# Nanobody variants against a bacterial addiction module toxin

Target, the addiction module toxin: MWEVLESRLCKRQLKRAPKEVVKQYEAWKEVVQASGPRALRLIPGYRDHALKGEWKGARSSYLTKKWRVLYVVEGDRFEVLVLEVNPHDY

Binder, the starting nanobody: EVQLVESGGGLVQPGGSLRLSCAASGFDLDDYIMSWVRQAPGKGLEWIGRIVDPRFKNYNPSLKSLVTISRDNSKNTLYLQMNSLRAEDTATYYCARSEGPDGPMDYWGQGTTVTVSS

Here is the predicted structure of the unmutated complex.
Amino acid sequence: MWEVLESRLCKRQLKRAPKEVVKQYEAWKEVVQASGPRALRLIPGYRDHALKGEWKGARSSYLTKKWRVLYVVEGDRFEVLVLEVNPHDY
Amino acid sequence: EVQLVESGGGLVQPGGSLRLSCAASGFDLDDYIMSWVRQAPGKGLEWIGRIVDPRFKNYNPSLKSLVTISRDNSKNTLYLQMNSLRAEDTATYYCARSEGPDGPMDYWGQGTTVTVSS
């Protein structure tokens, strides 16, 4: 139903990410694919929210305390583009 | 080993257009966030924009209608297209690389100078 696309940056970052982060990311993708990106906002642990300022147009979900997924929704095409999977403070 | 080399600067008339290039070596530029920054004579640095993915680019709101960032992966080259140039666009233009959104710009080019003058 919904397709999750990945930037080259995000693919590089996932190769370096801890196994726990990769497992959480795969679970996050399953939510998006099954129920769409709006379902992320209903899961309190993700703390899903829109970004502002220079990152306007993107959204963020937490996978762990330190790691976030930054993504963009293309609702007309039922697509989500994952921009980054990266530590918040680094 | 990592290098960024800007080119395409020069003298251009007001109202004109110019495309700047930033050739990257030592890394694939689409694995990183790439940015353009400029510095007018006697002024501070002004951020122009960035490209994270061909489908996601951010621009300085005051420059958004005048500039477009793109890249050519086959040439490992970043571009800045500038249109409707005015005297205030006279500056040295730099490209820069970042690891991620919170990371610093760790490598910069030497800059290419654009002069807008009749």

The site spans a helix carrying target Arg8, Leu9 and Arg12, a loop around target Trp55, and strands bearing target Leu70, Val72, Leu81, Leu83 and Glu84. The binder's acidic CDR1 faces the arginines, CDR2 covers Trp55 and nearby hydrophobic residues, and CDR3 reaches target Arg12, Trp55 and Glu84. Numbering is sequential along each chain, not by an antibody scheme.

All structures and changes in binding here are computed predictions, with nothing measured at the bench. Each candidate is compared with the parent sequence, the best design up to that point.

## Ile33Leu

Ile33Leu scores level with the parent sequence and is not kept. Binder Ile33 touches target Leu9 and Trp55, whereas leucine reaches only Trp55, and binder Asp102 gains contact with target His88. A similarly sized aliphatic side chain appears tolerable here.

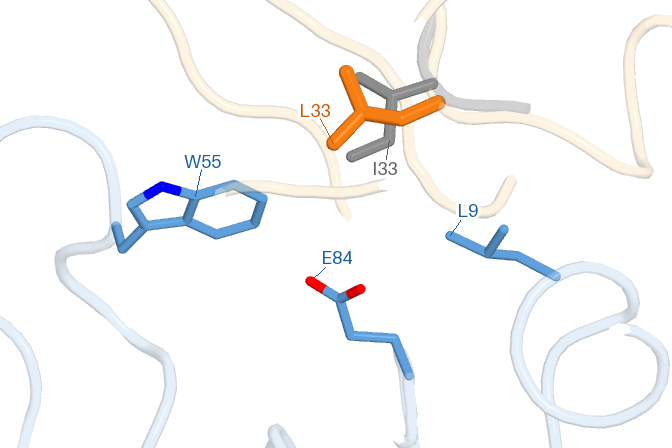
Ile33Leu, with the old side chain gray, the new one orange, and target Leu9, Trp55 and Glu84 blue. In every panel, a dashed line is a polar contact in that particular model; some don't hold up in repeat predictions, and the text doesn't count them.

## Val52Tyr and Phe56His

Val52Tyr with Phe56His scores far below the parent sequence and is dropped. Binder Val52 and Phe56 originally share a hydrophobic surface around target Trp55 and Leu83. The candidate cannot be placed reliably on the target, so crowding by tyrosine or poorer burial by histidine remains conjecture.

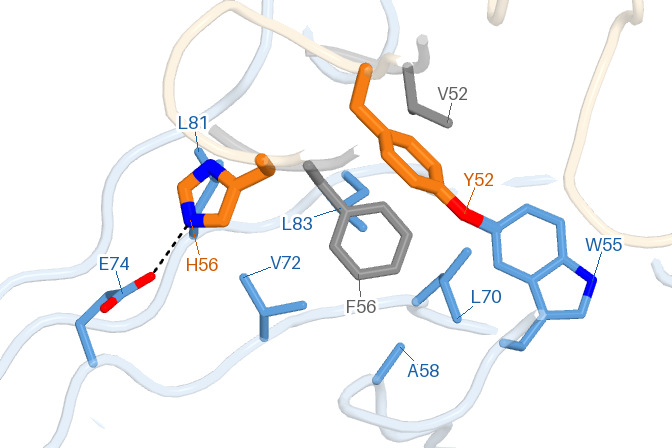
Val52Tyr and Phe56His with target Trp55, Ala58, Val72 and Leu83.

## Asp30Tyr and Arg55Phe

Asp30Tyr plus Arg55Phe falls far below the parent sequence, which stays. Before the edits, binder Asp30 forms a salt bridge with target Arg8, and binder Arg55 rests on target Leu81. Tyrosine cannot supply that charge pairing, but the candidate's position is too uncertain to interpret further.

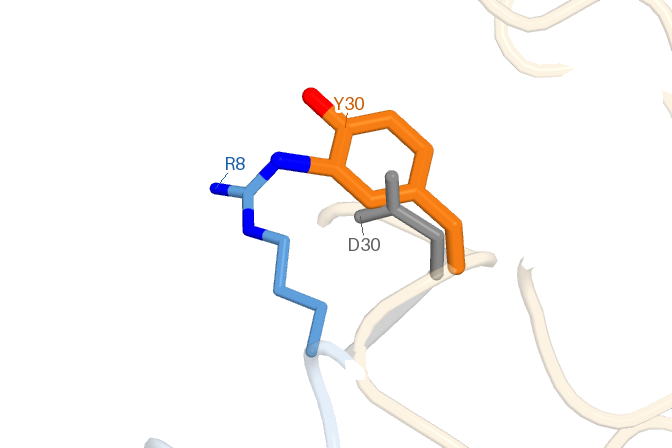
Asp30Tyr beside target Arg8.

## Asp31Glu and Gly103Ala

Asp31Glu with Gly103Ala scores far above the parent sequence, and both edits carry forward. Binder Glu31 keeps the salt bridge to target Arg8 and the backbone hydrogen bond to target Arg12, while its longer side chain now also lies against Arg8. Binder residue 103 has no consistent target contact before or after. Closer packing or a less flexible CDR3 could contribute, but the edits are not separated.

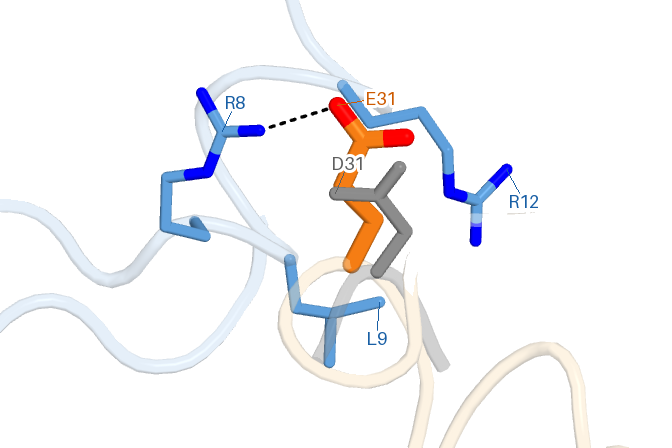
Asp31Glu with target Arg8, Leu9 and Arg12.

## Pro101Trp

Pro101Trp scores above the parent sequence and is adopted. Binder Pro101 contacts target Trp55, Leu70 and Glu84. Tryptophan retains these, extends to target Leu51 and His88, and adds a backbone hydrogen bond to Glu84. Binder Asp102 also settles against target His88. The larger ring probably covers surface that proline leaves open.

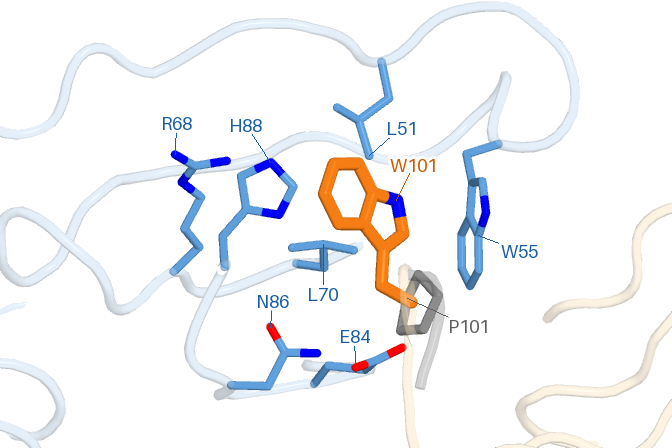
Pro101Trp among target Leu51, Trp55, Leu70, Glu84 and His88.

## Arg50Lys and Asp53Ala

Together, Arg50Lys and Asp53Ala score below the parent sequence and are set aside. Binder Lys50 preserves the salt bridge to target Glu54 and the contact with target Trp55. Binder Ala53 loses aspartate's contact with target Ser7 and only grazes target Leu81. Binder Arg55 leaves Leu81 to pair with target Glu79, near the like charge of target Arg77. This CDR2 rearrangement may account for the drop.

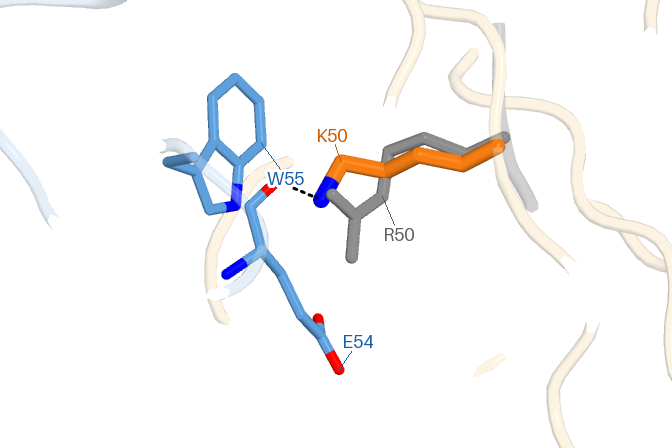
Arg50Lys with target Glu54 and Trp55.

## Tyr32Asp and Glu99Asp

The candidate carrying Tyr32Asp and Glu99Asp lands far below the parent sequence and is dropped. Binder Asp32 trades tyrosine's packing against target Arg12 for a salt bridge. Binder Asp99 loses glutamate's bridge to Arg12 and its backbone hydrogen bonds to target Arg12 and Gln13, and binder Glu31 no longer lies against Arg12. The new charge pair apparently cannot offset these losses.

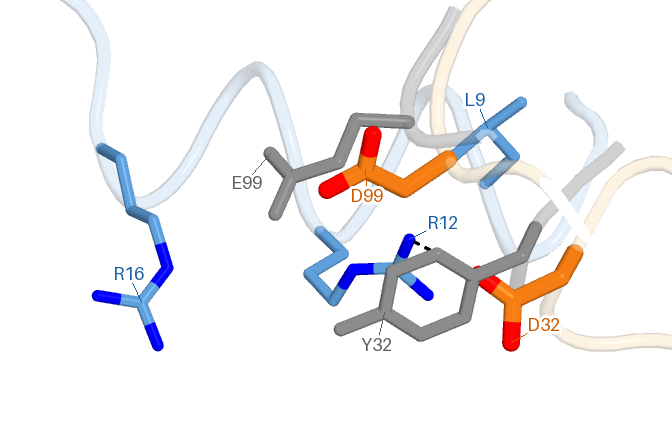
Tyr32Asp and Glu99Asp with target Leu9, Arg12 and Arg16.

## Tyr32Asp and Gly100Arg

Tyr32Asp with Gly100Arg scores below the parent sequence, so neither is kept. Binder Asp32 again pairs with target Arg12. Binder Arg100 reaches target Asn86 and forms a salt bridge with target Asp89, where glycine made only glancing contacts. However, binder Glu99 loses its bridge to Arg12 and its hydrogen bond to target Gln13, and binder Asp102 loses packing against target His88. These losses, with that of the tyrosine ring, may outweigh the gains.

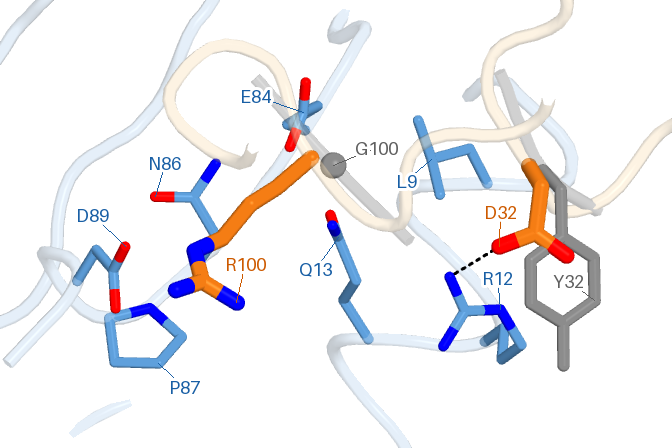
Tyr32Asp and Gly100Arg with target Arg12, Gln13, Asn86 and Asp89.

## Glu99Gly and Gly100Ser

Glu99Gly plus Gly100Ser roughly ties with the parent sequence, which stays. Binder Gly99 gives up the salt bridge to target Arg12 but retains the backbone hydrogen bonds to target Arg12 and Gln13. Binder Ser100 adds a hydrogen bond to target Asn86. Either the bridge matters little or the new bond compensates.

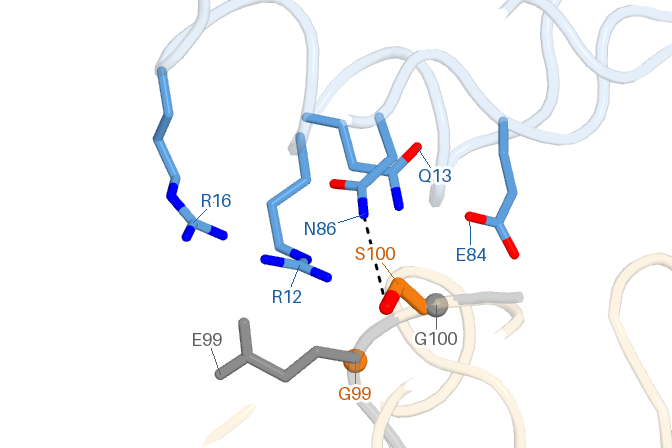
Glu99Gly and Gly100Ser with target Arg12, Gln13 and Asn86.

## Ile33Phe and Asp102Tyr

Ile33Phe with Asp102Tyr scores far below the parent sequence and is discarded. Binder Phe33 touches target Leu9 but loses Trp55, while binder Tyr102 rests on target His88 without aspartate's hydrogen bond. Binder Val52 also loses target Trp55, binder Asp53 loses target Ser7, and binder Glu99 loses its hydrogen bond to target Arg12. Such scattered changes suggest that added bulk shifts the fit.

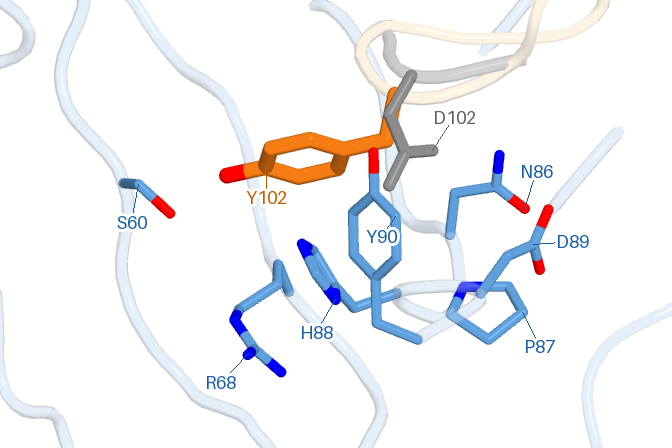
Asp102Tyr with target Arg68, Asn86, His88 and Tyr90.

## Tyr32Glu

On its own, Tyr32Glu scores far below the parent sequence and is not kept. Binder Glu32 forms a salt bridge with target Arg12 in place of tyrosine's packing, and binder Glu99 loses its own bridge to that arginine. Since the Gly99 candidate holds level without that bridge, losing the ring or adding charge to an already acidic loop seems the likelier cost.

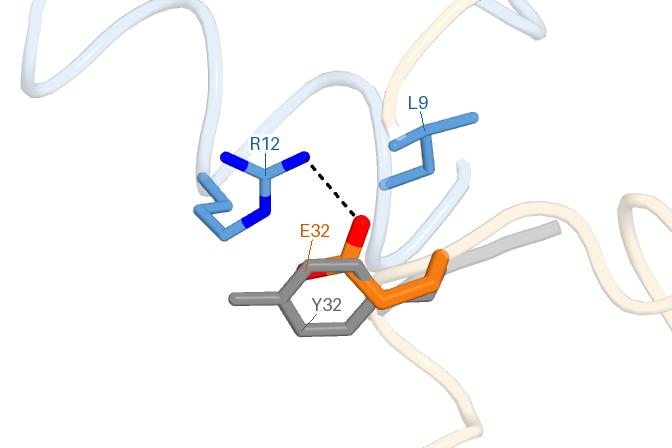
Tyr32Glu beside target Leu9 and Arg12.

## Asp28Ser and Arg50Lys

Asp28Ser with Arg50Lys comes out about even, leaving the parent sequence unchanged. Binder Ser28 loses the salt bridge to target Arg8, which binder Asp30 and Glu31 still engage. Binder Lys50 again holds target Glu54 and Trp55. Its tolerance here points to Asp53Ala as the earlier liability, although that edit is never tested alone.

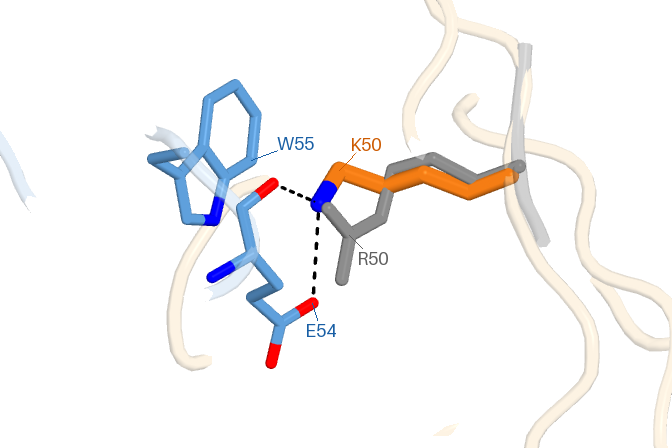
Arg50Lys next to target Glu54 and Trp55.

## Glu99Asp

Glu99Asp scores on a par with the parent sequence and is not adopted. Binder Asp99 keeps the backbone hydrogen bonds to target Arg12 and Gln13 and the bridge to Arg12, and adds a bridge to target Arg16 without evident benefit. The large drop alongside Tyr32Asp therefore probably reflects that edit or the combination.

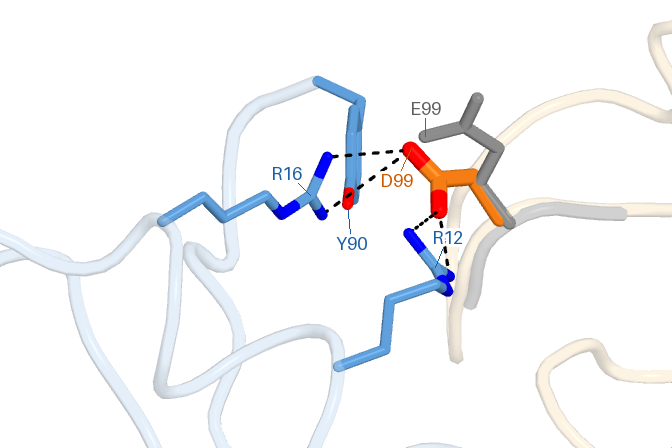
Glu99Asp with target Arg12, Arg16 and Tyr90.

## Asn58Thr

Asn58Thr scores about the same as the parent sequence, which is retained. Binder Asn58 hydrogen-bonds to the backbone of target Glu54, whereas threonine only brushes that residue. The bond appears dispensable.

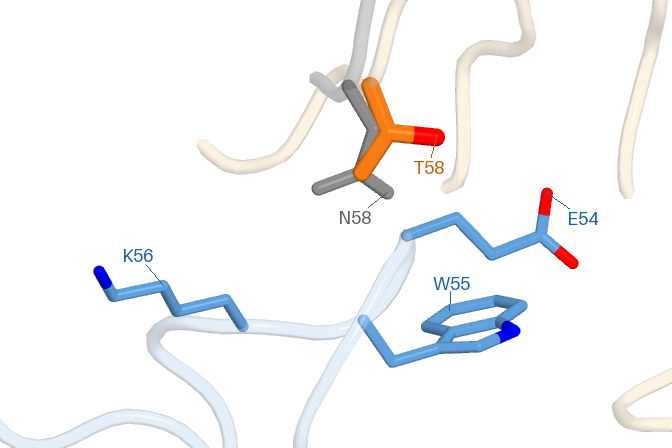
Asn58Thr with target Glu54, Trp55 and Lys56.

## Glu31Leu and Phe56Leu

Glu31Leu and Phe56Leu put the candidate far below the parent sequence, and both are dropped. Binder Leu31 preserves the packing and backbone hydrogen bond but cannot form a salt bridge with target Arg8. Binder Leu56 loses target Trp55 while keeping its other neighbours. Binder Ile33 also loses target Leu9, and binder Asp53 moves from target Ser7 and Leu81 to Leu83. The missing charge, the missing ring or both could be responsible.

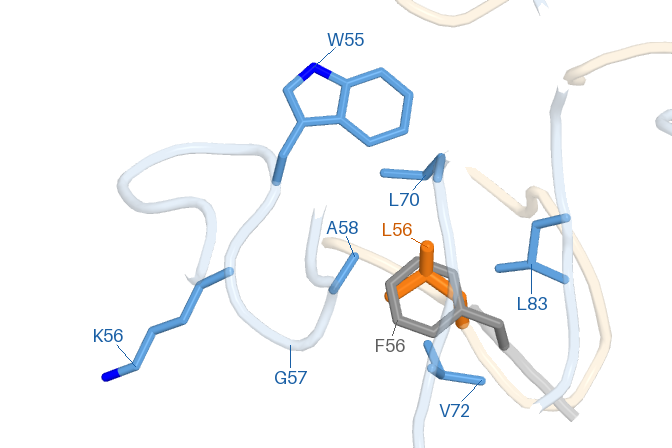
Phe56Leu among target Trp55, Gly57, Ala58, Val72 and Leu83.

## Tyr32Ile and Val52Phe

Tyr32Ile with Val52Phe scores far below the parent sequence and is set aside. Binder Ile32 hardly reaches target Arg12, where tyrosine lay. Binder Phe52 keeps target Trp55 and Leu83 and adds Glu84, but binder Ile33 and Phe56 lose Trp55, and binder Asp28 loses its bridge to target Arg8. The larger residue may displace its neighbours, though its effect cannot be separated from the loss of tyrosine.

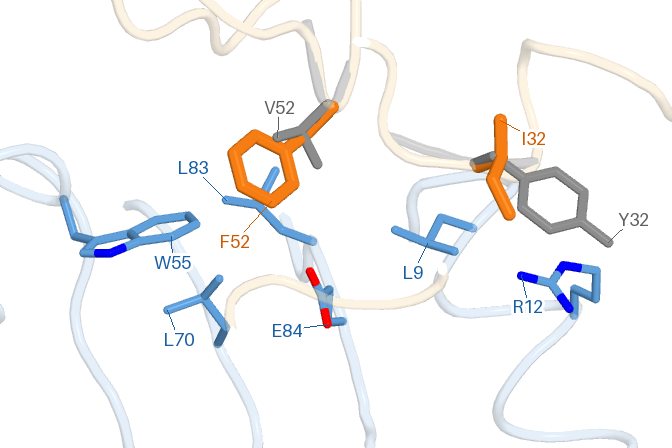
Tyr32Ile and Val52Phe with target Arg12, Trp55, Leu83 and Glu84.

## Phe56Tyr and Trp101Arg

Phe56Tyr with Trp101Arg scores above the parent sequence, and both edits are kept. Binder Tyr56 retains most of phenylalanine's packing and adds hydrogen bonds to the backbone of target Trp55 and Lys56. Binder Arg101 still lies against target Leu51, Trp55 and Leu70 and keeps the backbone hydrogen bond to target Glu84, now joined by a salt bridge. Binder residues 101 and 102 lose packing against target His88, and binder Ile33 loses Trp55. The polar gains plausibly outweigh this, but neither edit is isolated.

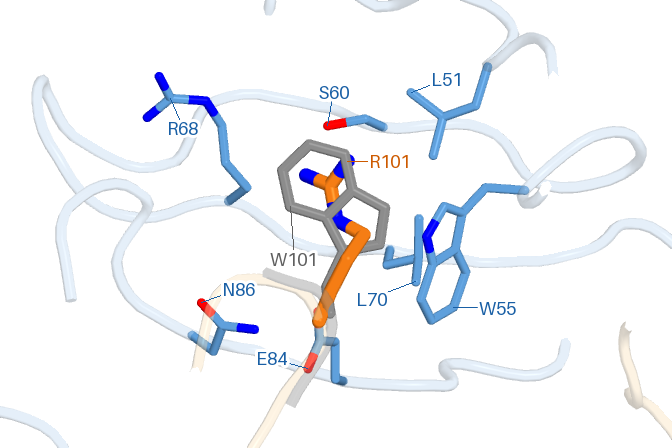
Trp101Arg among target Leu51, Trp55, Leu70 and Glu84.

## The resulting design

The best design combines Asp31Glu, Phe56Tyr, Pro101Arg and Gly103Ala. It scores far above the start, with a confidently predicted interface in which binder Ala103 now touches target Tyr90.

Final sequence: EVQLVESGGGLVQPGGSLRLSCAASGFDLDEYIMSWVRQAPGKGLEWIGRIVDPRYKNYNPSLKSLVTISRDNSKNTLYLQMNSLRAEDTATYYCARSEGRDAPMDYWGQGTTVTVSS

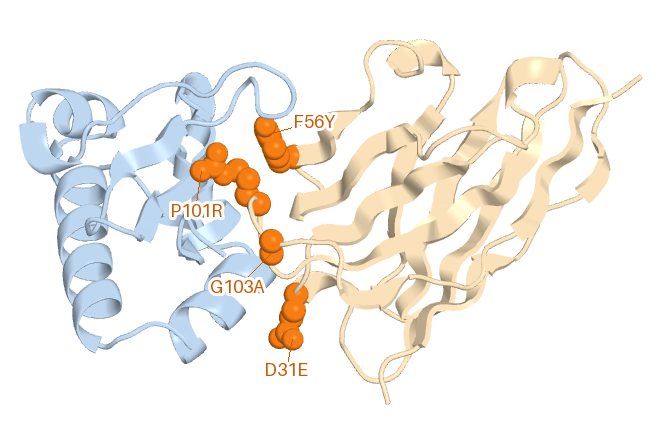
The whole final complex, with the target pale blue, the binder pale orange and side chains that differ from the start as orange spheres.

## What this target wants from a binder

At target Arg8 and Arg12, the predictions favor acidic binder residues at 30 and 31 beside tyrosine at 32. Every candidate replacing that tyrosine scores lower, even when it gains a salt bridge.

Around target Trp55 and Leu83, they favor modest aliphatic side chains at binder 33 and 52, and phenylalanine or tyrosine at 56, though most of this evidence comes from paired edits. Binder 101 suits a long or large side chain reaching target Leu51, Trp55 and Leu70, with arginine also pairing with target Glu84.

Binder positions 28, 58 and 99 appear more forgiving, and 50 accepts lysine or arginine. The predictions argue against an acid at binder 32 and, more tentatively, against aromatic bulk at 33 or 52 and alanine at 53. They favor added polar contacts where the packing around target Arg12 and Trp55 largely survives.